# Editing an antibody Fv against cold shock protein CspA

The target, cold shock protein CspA: MNNGTVKWFNAEKGFGFIEREDGSDVFVHFSAIAEDGYKSLEEGQKVEFDIVEGDRGEQAANVVKM

The starting Fv, with heavy (HC) and light (LC) chains each numbered sequentially: VH: QVQLVQSGAEVKKPGASVKVSCKASGYTFTKYMMHWVRQAPGQGLEWMGYIIVKKGYTNYHQNFKDRVTMTRDTSISTAYMELSRLRSDDTAVYYCARQNGEKGPFKGMDPWGQGTTVTVSS VL: DIVMSQSPSSLSASVGDRVTITCKSSQSGEFDDILPDFLAWYQQKPGKSPKLLIYWGDTRESGVPDRFSGSGSGTDFTLTISSLQPEDFATYYCQQMFGTSTFGQGTKLEIK

Structure prediction before any mutation:
């Protein structure tokens, strides 16, 4: 389990990046958000998440807003 | 005016190291990522990696990760790229380039430094 | 690593011509629909640093003439020059930045 802060998220296109504490960025797609209803994030939102290996490198999974 | 000014040309022998500097001006240095790209004579552009200036996190292309070190000194708004164990095929022009924009999807790289020629010959 | 393949490798054209340069990603996968947002085009003249032309696949950088346009979807991207000018003699590169970055091998454009 990892903690981070949403660096930016484009709600229209449904993707963005989460900044980790070490300053690195992790890609997040809206389908990785573990919520019913609106699957979107806001800049500055604290999140917990898993990291999985996608087709083009690491990406967030099971993203939960804190 | 946003500008990146790189250190001067270097001539090195195989096995040596080179450290290229890139001084930024005209913008808030710590808010942007810095990329390093090289171009061998008559060849295309080759991405080497980036540094996230704020916290110093680096991400290197696999071909360079054993030999490259990217650093920065925020007190003088300067990024550095050091390449060790030089070979003759490391002869190239080395560029720093700022990632365009502070956040959002990739907006390309702008501006670029003027380039630093590194020649590796015995 | 993802390979960005450009075509043609070189071309020769006349002032006023419409030219099209293509760039293709070697892989297709999940999230291909967002990849144009990570795609940029550059112009490089002999002896000079590259200059950003297009980002997000289709958006012109400030100061870039409107004869330059980008388009694309999925893994296929194009740069079009609608009316070639003498100053457009250069080599053109695409770049995709998603995690790591890859440049296309370049397209050398010669003006007849």
């Amino acid at each position: 389990m990892n903690n981070g802060t949403v660096k930016w998220f484009n709600a229209e296109k449904g993707f963005g990046f989460i900044e980790r504490e070490d300053g690195s960025d992790v890609f997040v797609h809206f389908s990785a958000i573990a919520e019913d209803g609106y699957k979107s994030l806001e800049e500055g939102q604290k999140v917990e998440f898993d990291i999985v290996e996608g087709d083009r490198g690491e990406q967030a999974a099971n993203v939960v807003k804190m | 005016q946003v500008q990146l000014v790189q250190s001067g040309a270097e001539v090195k022998k195989p096995g040596a190291s080179v450290k290229v500097s890139c001084k930024a001006s005209g913008y808030t240095f710590t808010k942007y990522m810095m990329h390093w790209v090289r171009q061998a004579p008559g060849q295309g552009l080759e991405w080497m990696g980036y540094i996230i200036v704020k916290k110093g996190y680096t991400n290197y292309h696999q071909n360079f990760k054993d030999r490259v070190t990217m650093t920065r000194d925020t007190s003088i708004s300067t990024a550095y790229m050091e390449l060790s164990r030089l070979r003759s095929d490391d002869t190239a022009v080395y560029y720093c380039a700022r990632q365009n924009g502070e956040k959002g999807p990739f907006k390309g790289m702008d501006p670029w430094g003027q380039g630093t020629t590194v020649t590796v010959s015995s | 690593d993802i390979v960005m393949s450009q075509s043609p490798s070189s071309l020769s054209a006349s002032v006023g011509d419409r030219v099209t340069i293509t760039c293709k990603s070697s892989q297709s996968g999940e999230f291909d629909d967002i990849l144009p947002d990570f795609l940029a085009w550059y112009q490089q003249k002999p002896g000079k640093s590259p200059k950003l032309l297009i980002y997000w696949g289709d958006t012109r950088e400030s100061g870039v003439p409107d004869r330059f346009s980008g388009s694309g979807s999925g893994t296929d991207f194009t740069l079009t020059i609608s009316s070639l000018q003498p100053e457009d003699f250069a080599t053109y590169y695409c770049q995709q930045m998603f995690g790591t970055s890859t440049f296309g091998q370049g397209t050398k454009l010669e003006i007849k």

All structures and outcomes here are computed predictions, and none comes from an experiment.

## Design 1

What happens when we edit LC Leu35 to Glu in CDR-L1?

Result: The edit is predicted to diminish binding greatly. In the parent sequence, our best so far, this leucine rests against CspA Arg56. Glutamate might seem a natural partner for arginine, but no reliable bound structure emerges, suggesting that nonpolar contact matters more here.

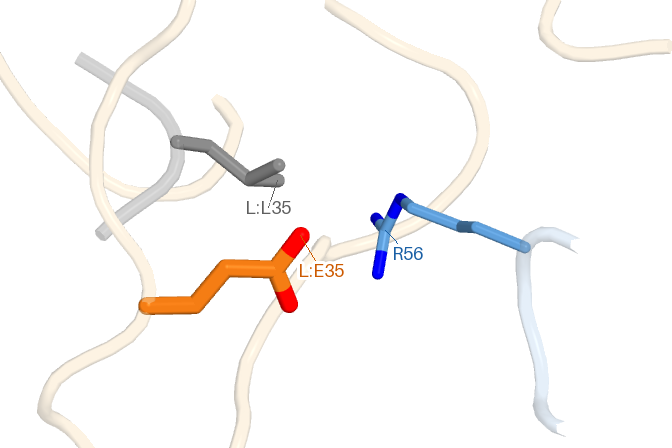
LC Leu35 to Glu overlaid on the parent pose near CspA Arg56, with the old side chain gray, the new one orange and target residues blue. The close-ups each come from a single predicted structure, whose polar contacts are dashed; the description keeps to bonds found in a majority of the models.

## Design 2

How does LC Phe31 to Thr, in the same loop, fare?

Result: Predicted affinity decreases sharply. The phenylalanine lies against CspA Phe27, His29 and Gln59, whereas the threonine variant cannot be placed with confidence. A small polar side chain probably cannot cover this partly aromatic patch.

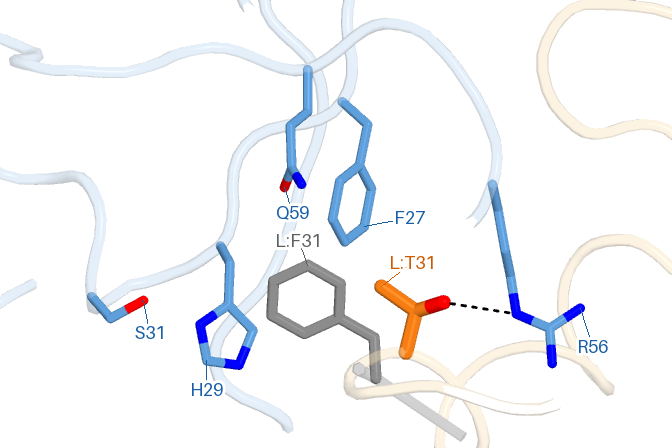
LC Phe31 to Thr, with CspA Phe27, His29, Ser31, Arg56 and Gln59.

## Design 3

In CDR-H3, what should we expect from HC Gly104 to Phe?

Result: This is computed to be highly unfavorable. The glycine backbone hydrogen-bonds to CspA Trp8, and with phenylalanine the binding arrangement becomes uncertain. The loop may need glycine's small size or its unusual backbone freedom.

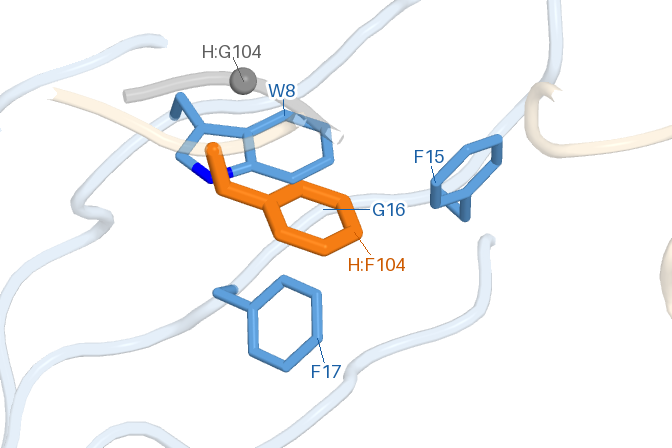
HC Gly104 to Phe overlaid on the parent pose, with CspA Trp8, Phe15, Gly16 and Phe17.

## Design 4

What does removing a charge from CDR-H2 do, with HC Lys55 to Gln?

Result: The design is expected to be a weaker binder. Lysine hydrogen-bonds to the backbone of CspA Glu21 and touches Gly23. Glutamine bonds to CspA Glu19 instead and lies against Asp22 and Gly23. This acidic stretch plausibly prefers a positive partner here.

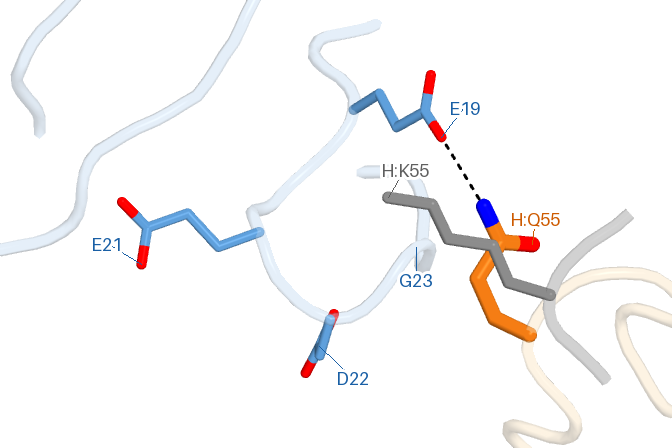
HC Lys55 to Gln, with CspA Glu19, Glu21, Asp22 and Gly23.

## Design 5

Back in CDR-L1, how does the uncharged edit LC Leu35 to Asn compare?

Result: It is predicted to diminish binding severely. Leucine's packing against CspA Arg56 gives way to a complex with no dependable geometry. Since asparagine and glutamate both fare poorly, the likely common cause is lost hydrophobic surface.

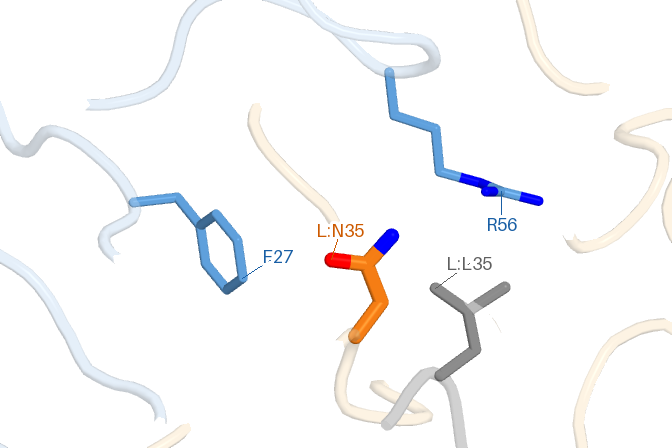
LC Leu35 to Asn overlaid on the parent pose, with CspA Phe27 and Arg56.

## Design 6

LC Phe38 to Tyr adds a hydroxyl to CDR-L1. What follows?

Result: Predicted affinity decreases steeply. Phenylalanine nestles against CspA Phe15 and Phe17, while tyrosine yields no trustworthy placement. This aromatic cluster may demand a close fit, leaving a hydroxyl without room or a partner.

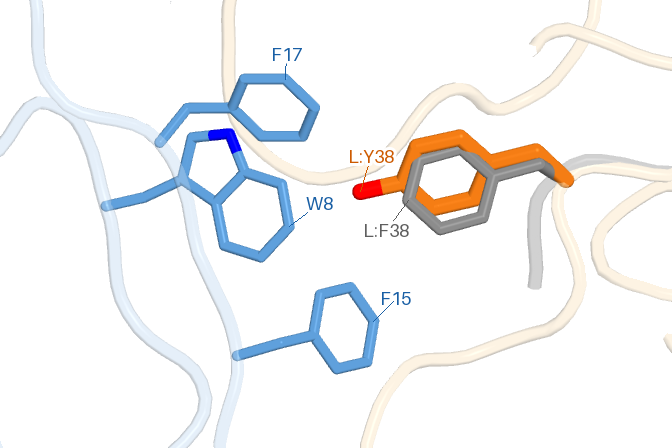
LC Phe38 to Tyr overlaid on the parent pose, with CspA Trp8, Phe15 and Phe17.

## Design 7

And what about LC Phe38 to Leu?

Result: This edit is computed to be strongly unfavorable. Without the ring that meets CspA Phe15 and Phe17, the complex is again poorly defined. Leucine is hydrophobic and tyrosine aromatic, so the site seems to want phenylalanine's particular flat, nonpolar shape.

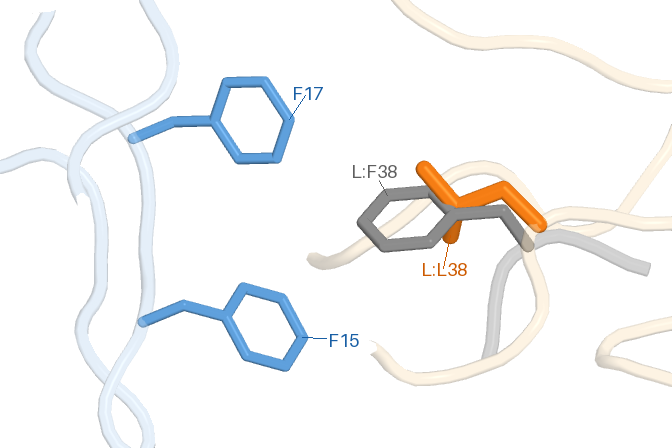
LC Phe38 to Leu, with CspA Phe15 and Phe17.

## Design 8

What comes of making a CDR-H2 position polar, with HC Ile52 to Asn?

Result: The edit is predicted to boost binding and joins the parent sequence. Isoleucine only grazes CspA Gly23, Ser24 and Asp25. Asparagine hydrogen-bonds to CspA Glu19 and the Gly23 backbone, so its amide appears to use polar groups that a hydrocarbon cannot satisfy.

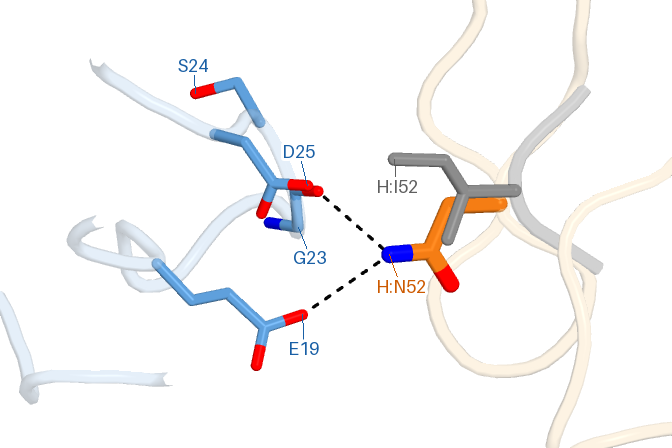
HC Ile52 to Asn, with CspA Glu19, Gly23, Ser24 and Asp25.

## Design 9

How does CDR-H3 respond to HC Pro105 to Tyr?

Result: Predicted affinity decreases. Proline sits against CspA Trp8 and Phe15, but tyrosine, despite its size, keeps only the Trp8 contact. Proline's compact ring probably fits better and may also steady the loop.

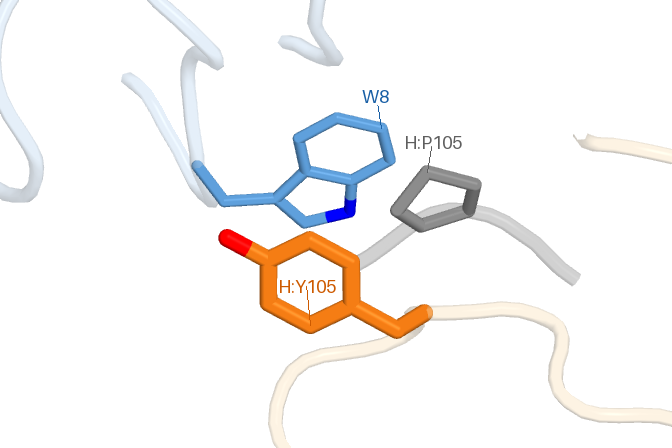
HC Pro105 to Tyr beside CspA Trp8, with the parent overlaid on the new pose.

## Design 10

Would HC Tyr57 to Arg, in CDR-H2, help or hurt?

Result: We expect a much weaker binder. Both side chains lie along CspA Asp22, Gly23 and Ser24. Arginine adds a salt bridge to CspA Asp22 but also approaches the positive Arg20. The bridge apparently cannot repay trading an uncharged ring for a flexible, charged chain.

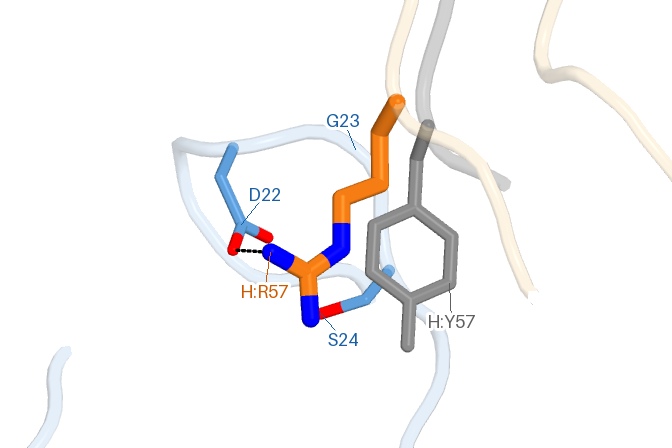
HC Tyr57 to Arg, with CspA Asp22, Gly23 and Ser24.

## Design 11

Returning to CDR-H3, what does HC Gly104 to Trp do?

Result: The edit is computed to be very unfavorable. Tryptophan touches CspA Lys7, Trp8, Phe17 and Asp25 and hydrogen-bonds to Asp25, but the backbone bond to Trp8 disappears. As with phenylalanine, bulk may distort the loop at a cost that added contacts cannot cover.

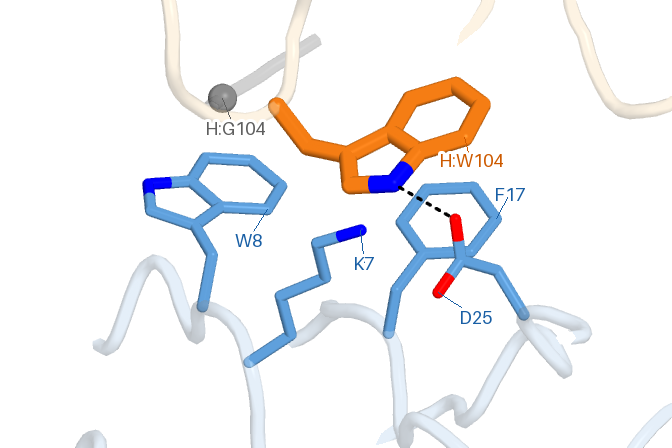
HC Gly104 to Trp, with CspA Lys7, Trp8, Phe17 and Asp25.

## Design 12

Moving to CDR-H1, which way does HC Met33 to His go?

Result: Predicted affinity increases, and the parent sequence now carries this edit alongside HC Asn52. Methionine merely brushes CspA Lys7 and Asp25, whereas histidine hydrogen-bonds to Asp25. Giving that carboxylate a polar partner is the likely benefit.

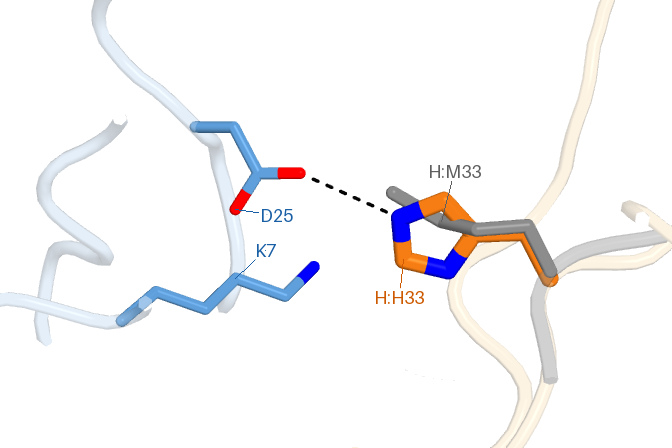
HC Met33 to His, with CspA Lys7 and Asp25.

## Design 13

What if we remove a CDR-L3 side chain, with LC Met97 to Gly?

Result: Predicted binding is essentially unchanged, and the parent sequence keeps methionine. Neither residue makes lasting contact with CspA, which probably explains the tolerance.

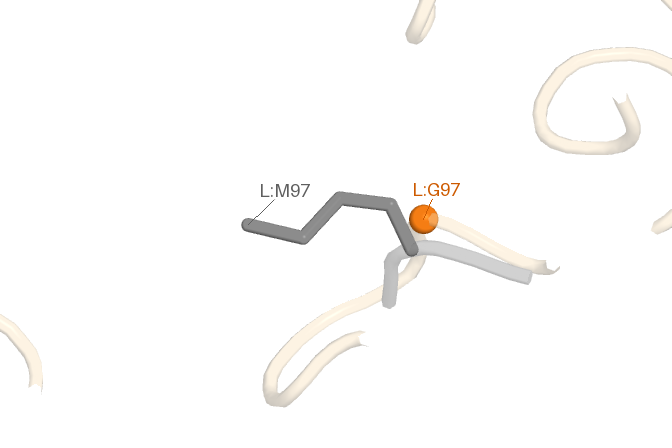
LC Met97 to Gly, with no CspA residue near enough to draw.

## Design 14

How does the same removal play out in CDR-L1, as LC Phe31 to Gly?

Result: A far weaker binder is expected. The packing against CspA Phe27, His29 and Gln59 vanishes, and glycine offers no stable contact in return. Together with the threonine variant, this suggests that the large ring is an anchor.

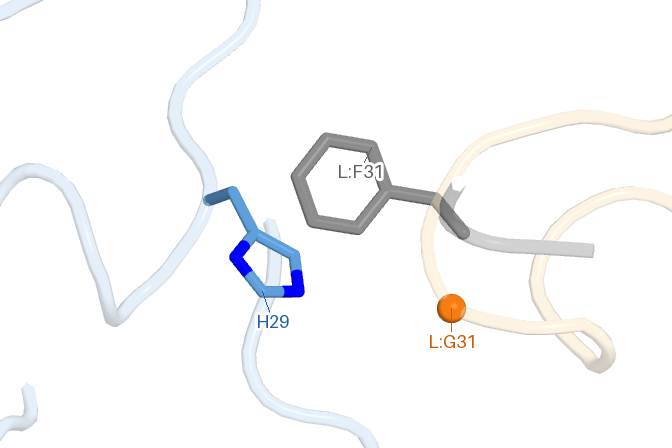
LC Phe31 to Gly near CspA His29, with the parent overlaid on the new pose.

## Design 15

What would you guess for HC Tyr57 to Lys in CDR-H2?

Result: It is predicted to diminish binding substantially. Lysine retains the contacts with CspA Asp22, Gly23 and Ser24 and forms a salt bridge to Asp22. It shows no close approach to CspA Arg20, so losing the ring better explains both the lysine and arginine outcomes.

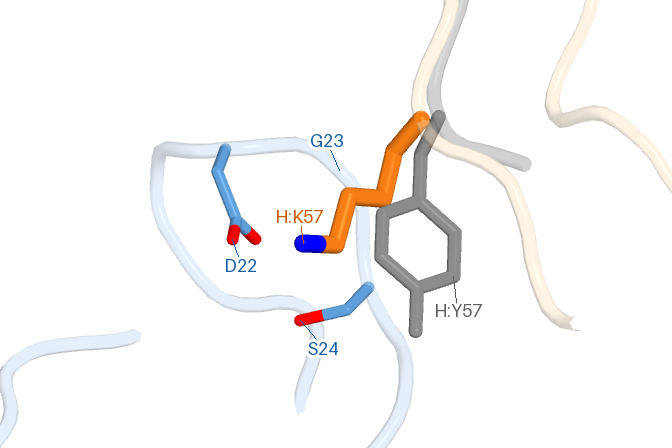
HC Tyr57 to Lys, with CspA Asp22, Gly23 and Ser24.

## Design 16

What does a larger side chain bring to CDR-L1, with LC Ile34 to Tyr?

Result: Predicted affinity decreases greatly. Isoleucine fits against CspA Phe15 and Phe27. Tyrosine keeps CspA Phe15 and gains packing and hydrogen bonds at His29 and Lys13, bonding to the latter's backbone, but loses Phe27. The original hydrophobic fit seems worth more than these additions.

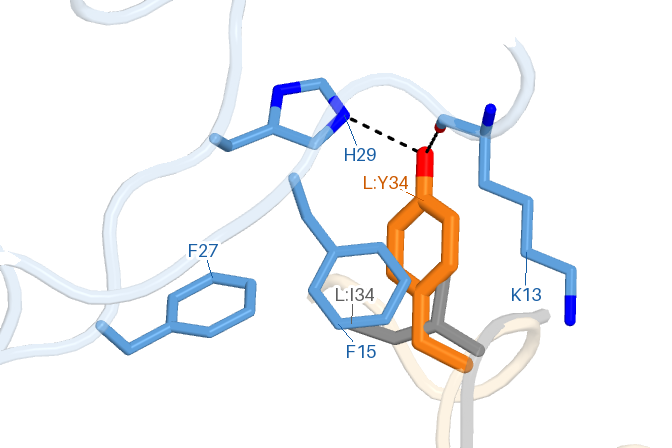
LC Ile34 to Tyr, with CspA Lys13, Phe15, Phe27 and His29.

## Design 17

What happens when LC Glu30 to Lys reverses a charge in CDR-L1?

Result: The reversal is computed to be highly unfavorable. Glutamate hydrogen-bonds through its backbone to CspA Asp55, with their negative charges close together. Lysine might be expected to relieve that repulsion, yet no convincing complex emerges. The contacts do not explain this outcome.

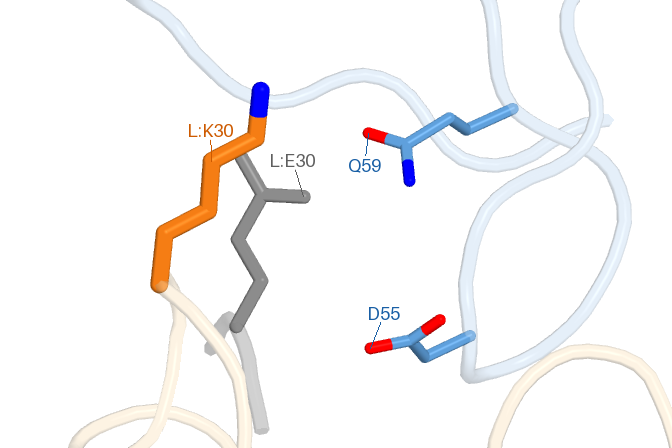
LC Glu30 to Lys, with CspA Asp55 and Gln59.

## Design 18

How does HC Pro105 to Leu, which keeps this CDR-H3 position nonpolar, turn out?

Result: The design is expected to be a much weaker binder. Like tyrosine, leucine holds CspA Trp8 but loses Phe15, although HC Lys103 gains a backbone hydrogen bond to CspA Lys7. Both replacements point to a need for proline's shape and rigidity.

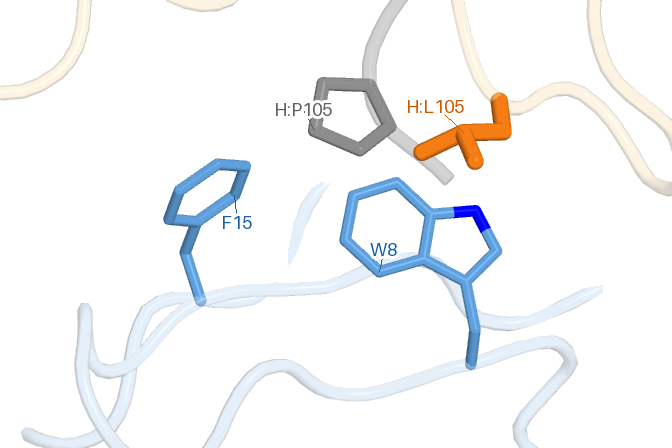
HC Pro105 to Leu, with CspA Trp8 and Phe15.

## What does CspA want from a binder?

The best design overall: VH: QVQLVQSGAEVKKPGASVKVSCKASGYTFTKYHMHWVRQAPGQGLEWMGYINVKKGYTNYHQNFKDRVTMTRDTSISTAYMELSRLRSDDTAVYYCARQNGEKGPFKGMDPWGQGTTVTVSS VL: DIVMSQSPSSLSASVGDRVTITCKSSQSGEFDDILPDFLAWYQQKPGKSPKLLIYWGDTRESGVPDRFSGSGSGTDFTLTISSLQPEDFATYYCQQMFGTSTFGQGTKLEIK

It carries HC Ile52 to Asn and HC Met33 to His and is expected to be a much stronger binder than the starting Fv. Confidence in its modelled interface is moderate.

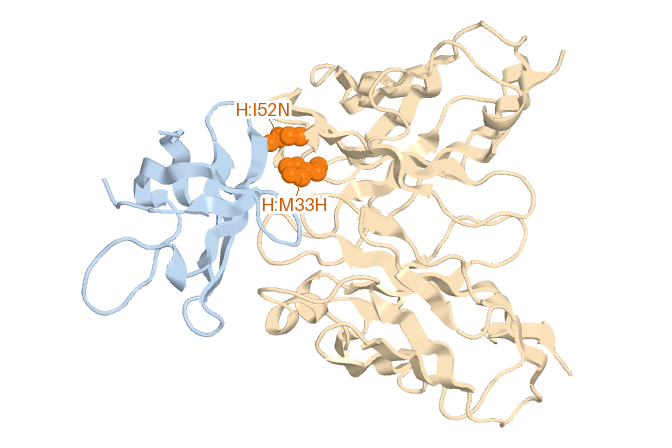
The whole final complex, with CspA pale blue, the Fv pale orange and the edited side chains, HC His33 and HC Asn52, as orange spheres.

The predictions favor closely fitted nonpolar side chains over CspA's aromatic face: LC Phe31 on Phe27 and His29, LC Ile34 on Phe15 and Phe27, LC Phe38 on Phe15 and Phe17, and HC Pro105 on Trp8 and Phe15, with the small HC Gly104 beside it. They also favor hydrophobic LC Leu35 against CspA Arg56.

Along CspA's acidic stretch from Glu19 to Asp25, they favor hydrogen-bond donors at HC His33, HC Asn52 and HC Lys55, plus the ring of HC Tyr57. Salt bridges from LC Asp32, LC Asp37 and HC Lys103 to CspA Arg56, Lys13 and Glu43, respectively, persist in the model, though no edit tests them.

The predictions argue against resizing the fitted nonpolar residues or making them polar, adding bulk at HC Gly104, and putting a positive charge in place of HC Tyr57 or LC Glu30. They favor keeping the established packing and adding hydrogen bonds where a nonpolar side chain only skims a polar patch.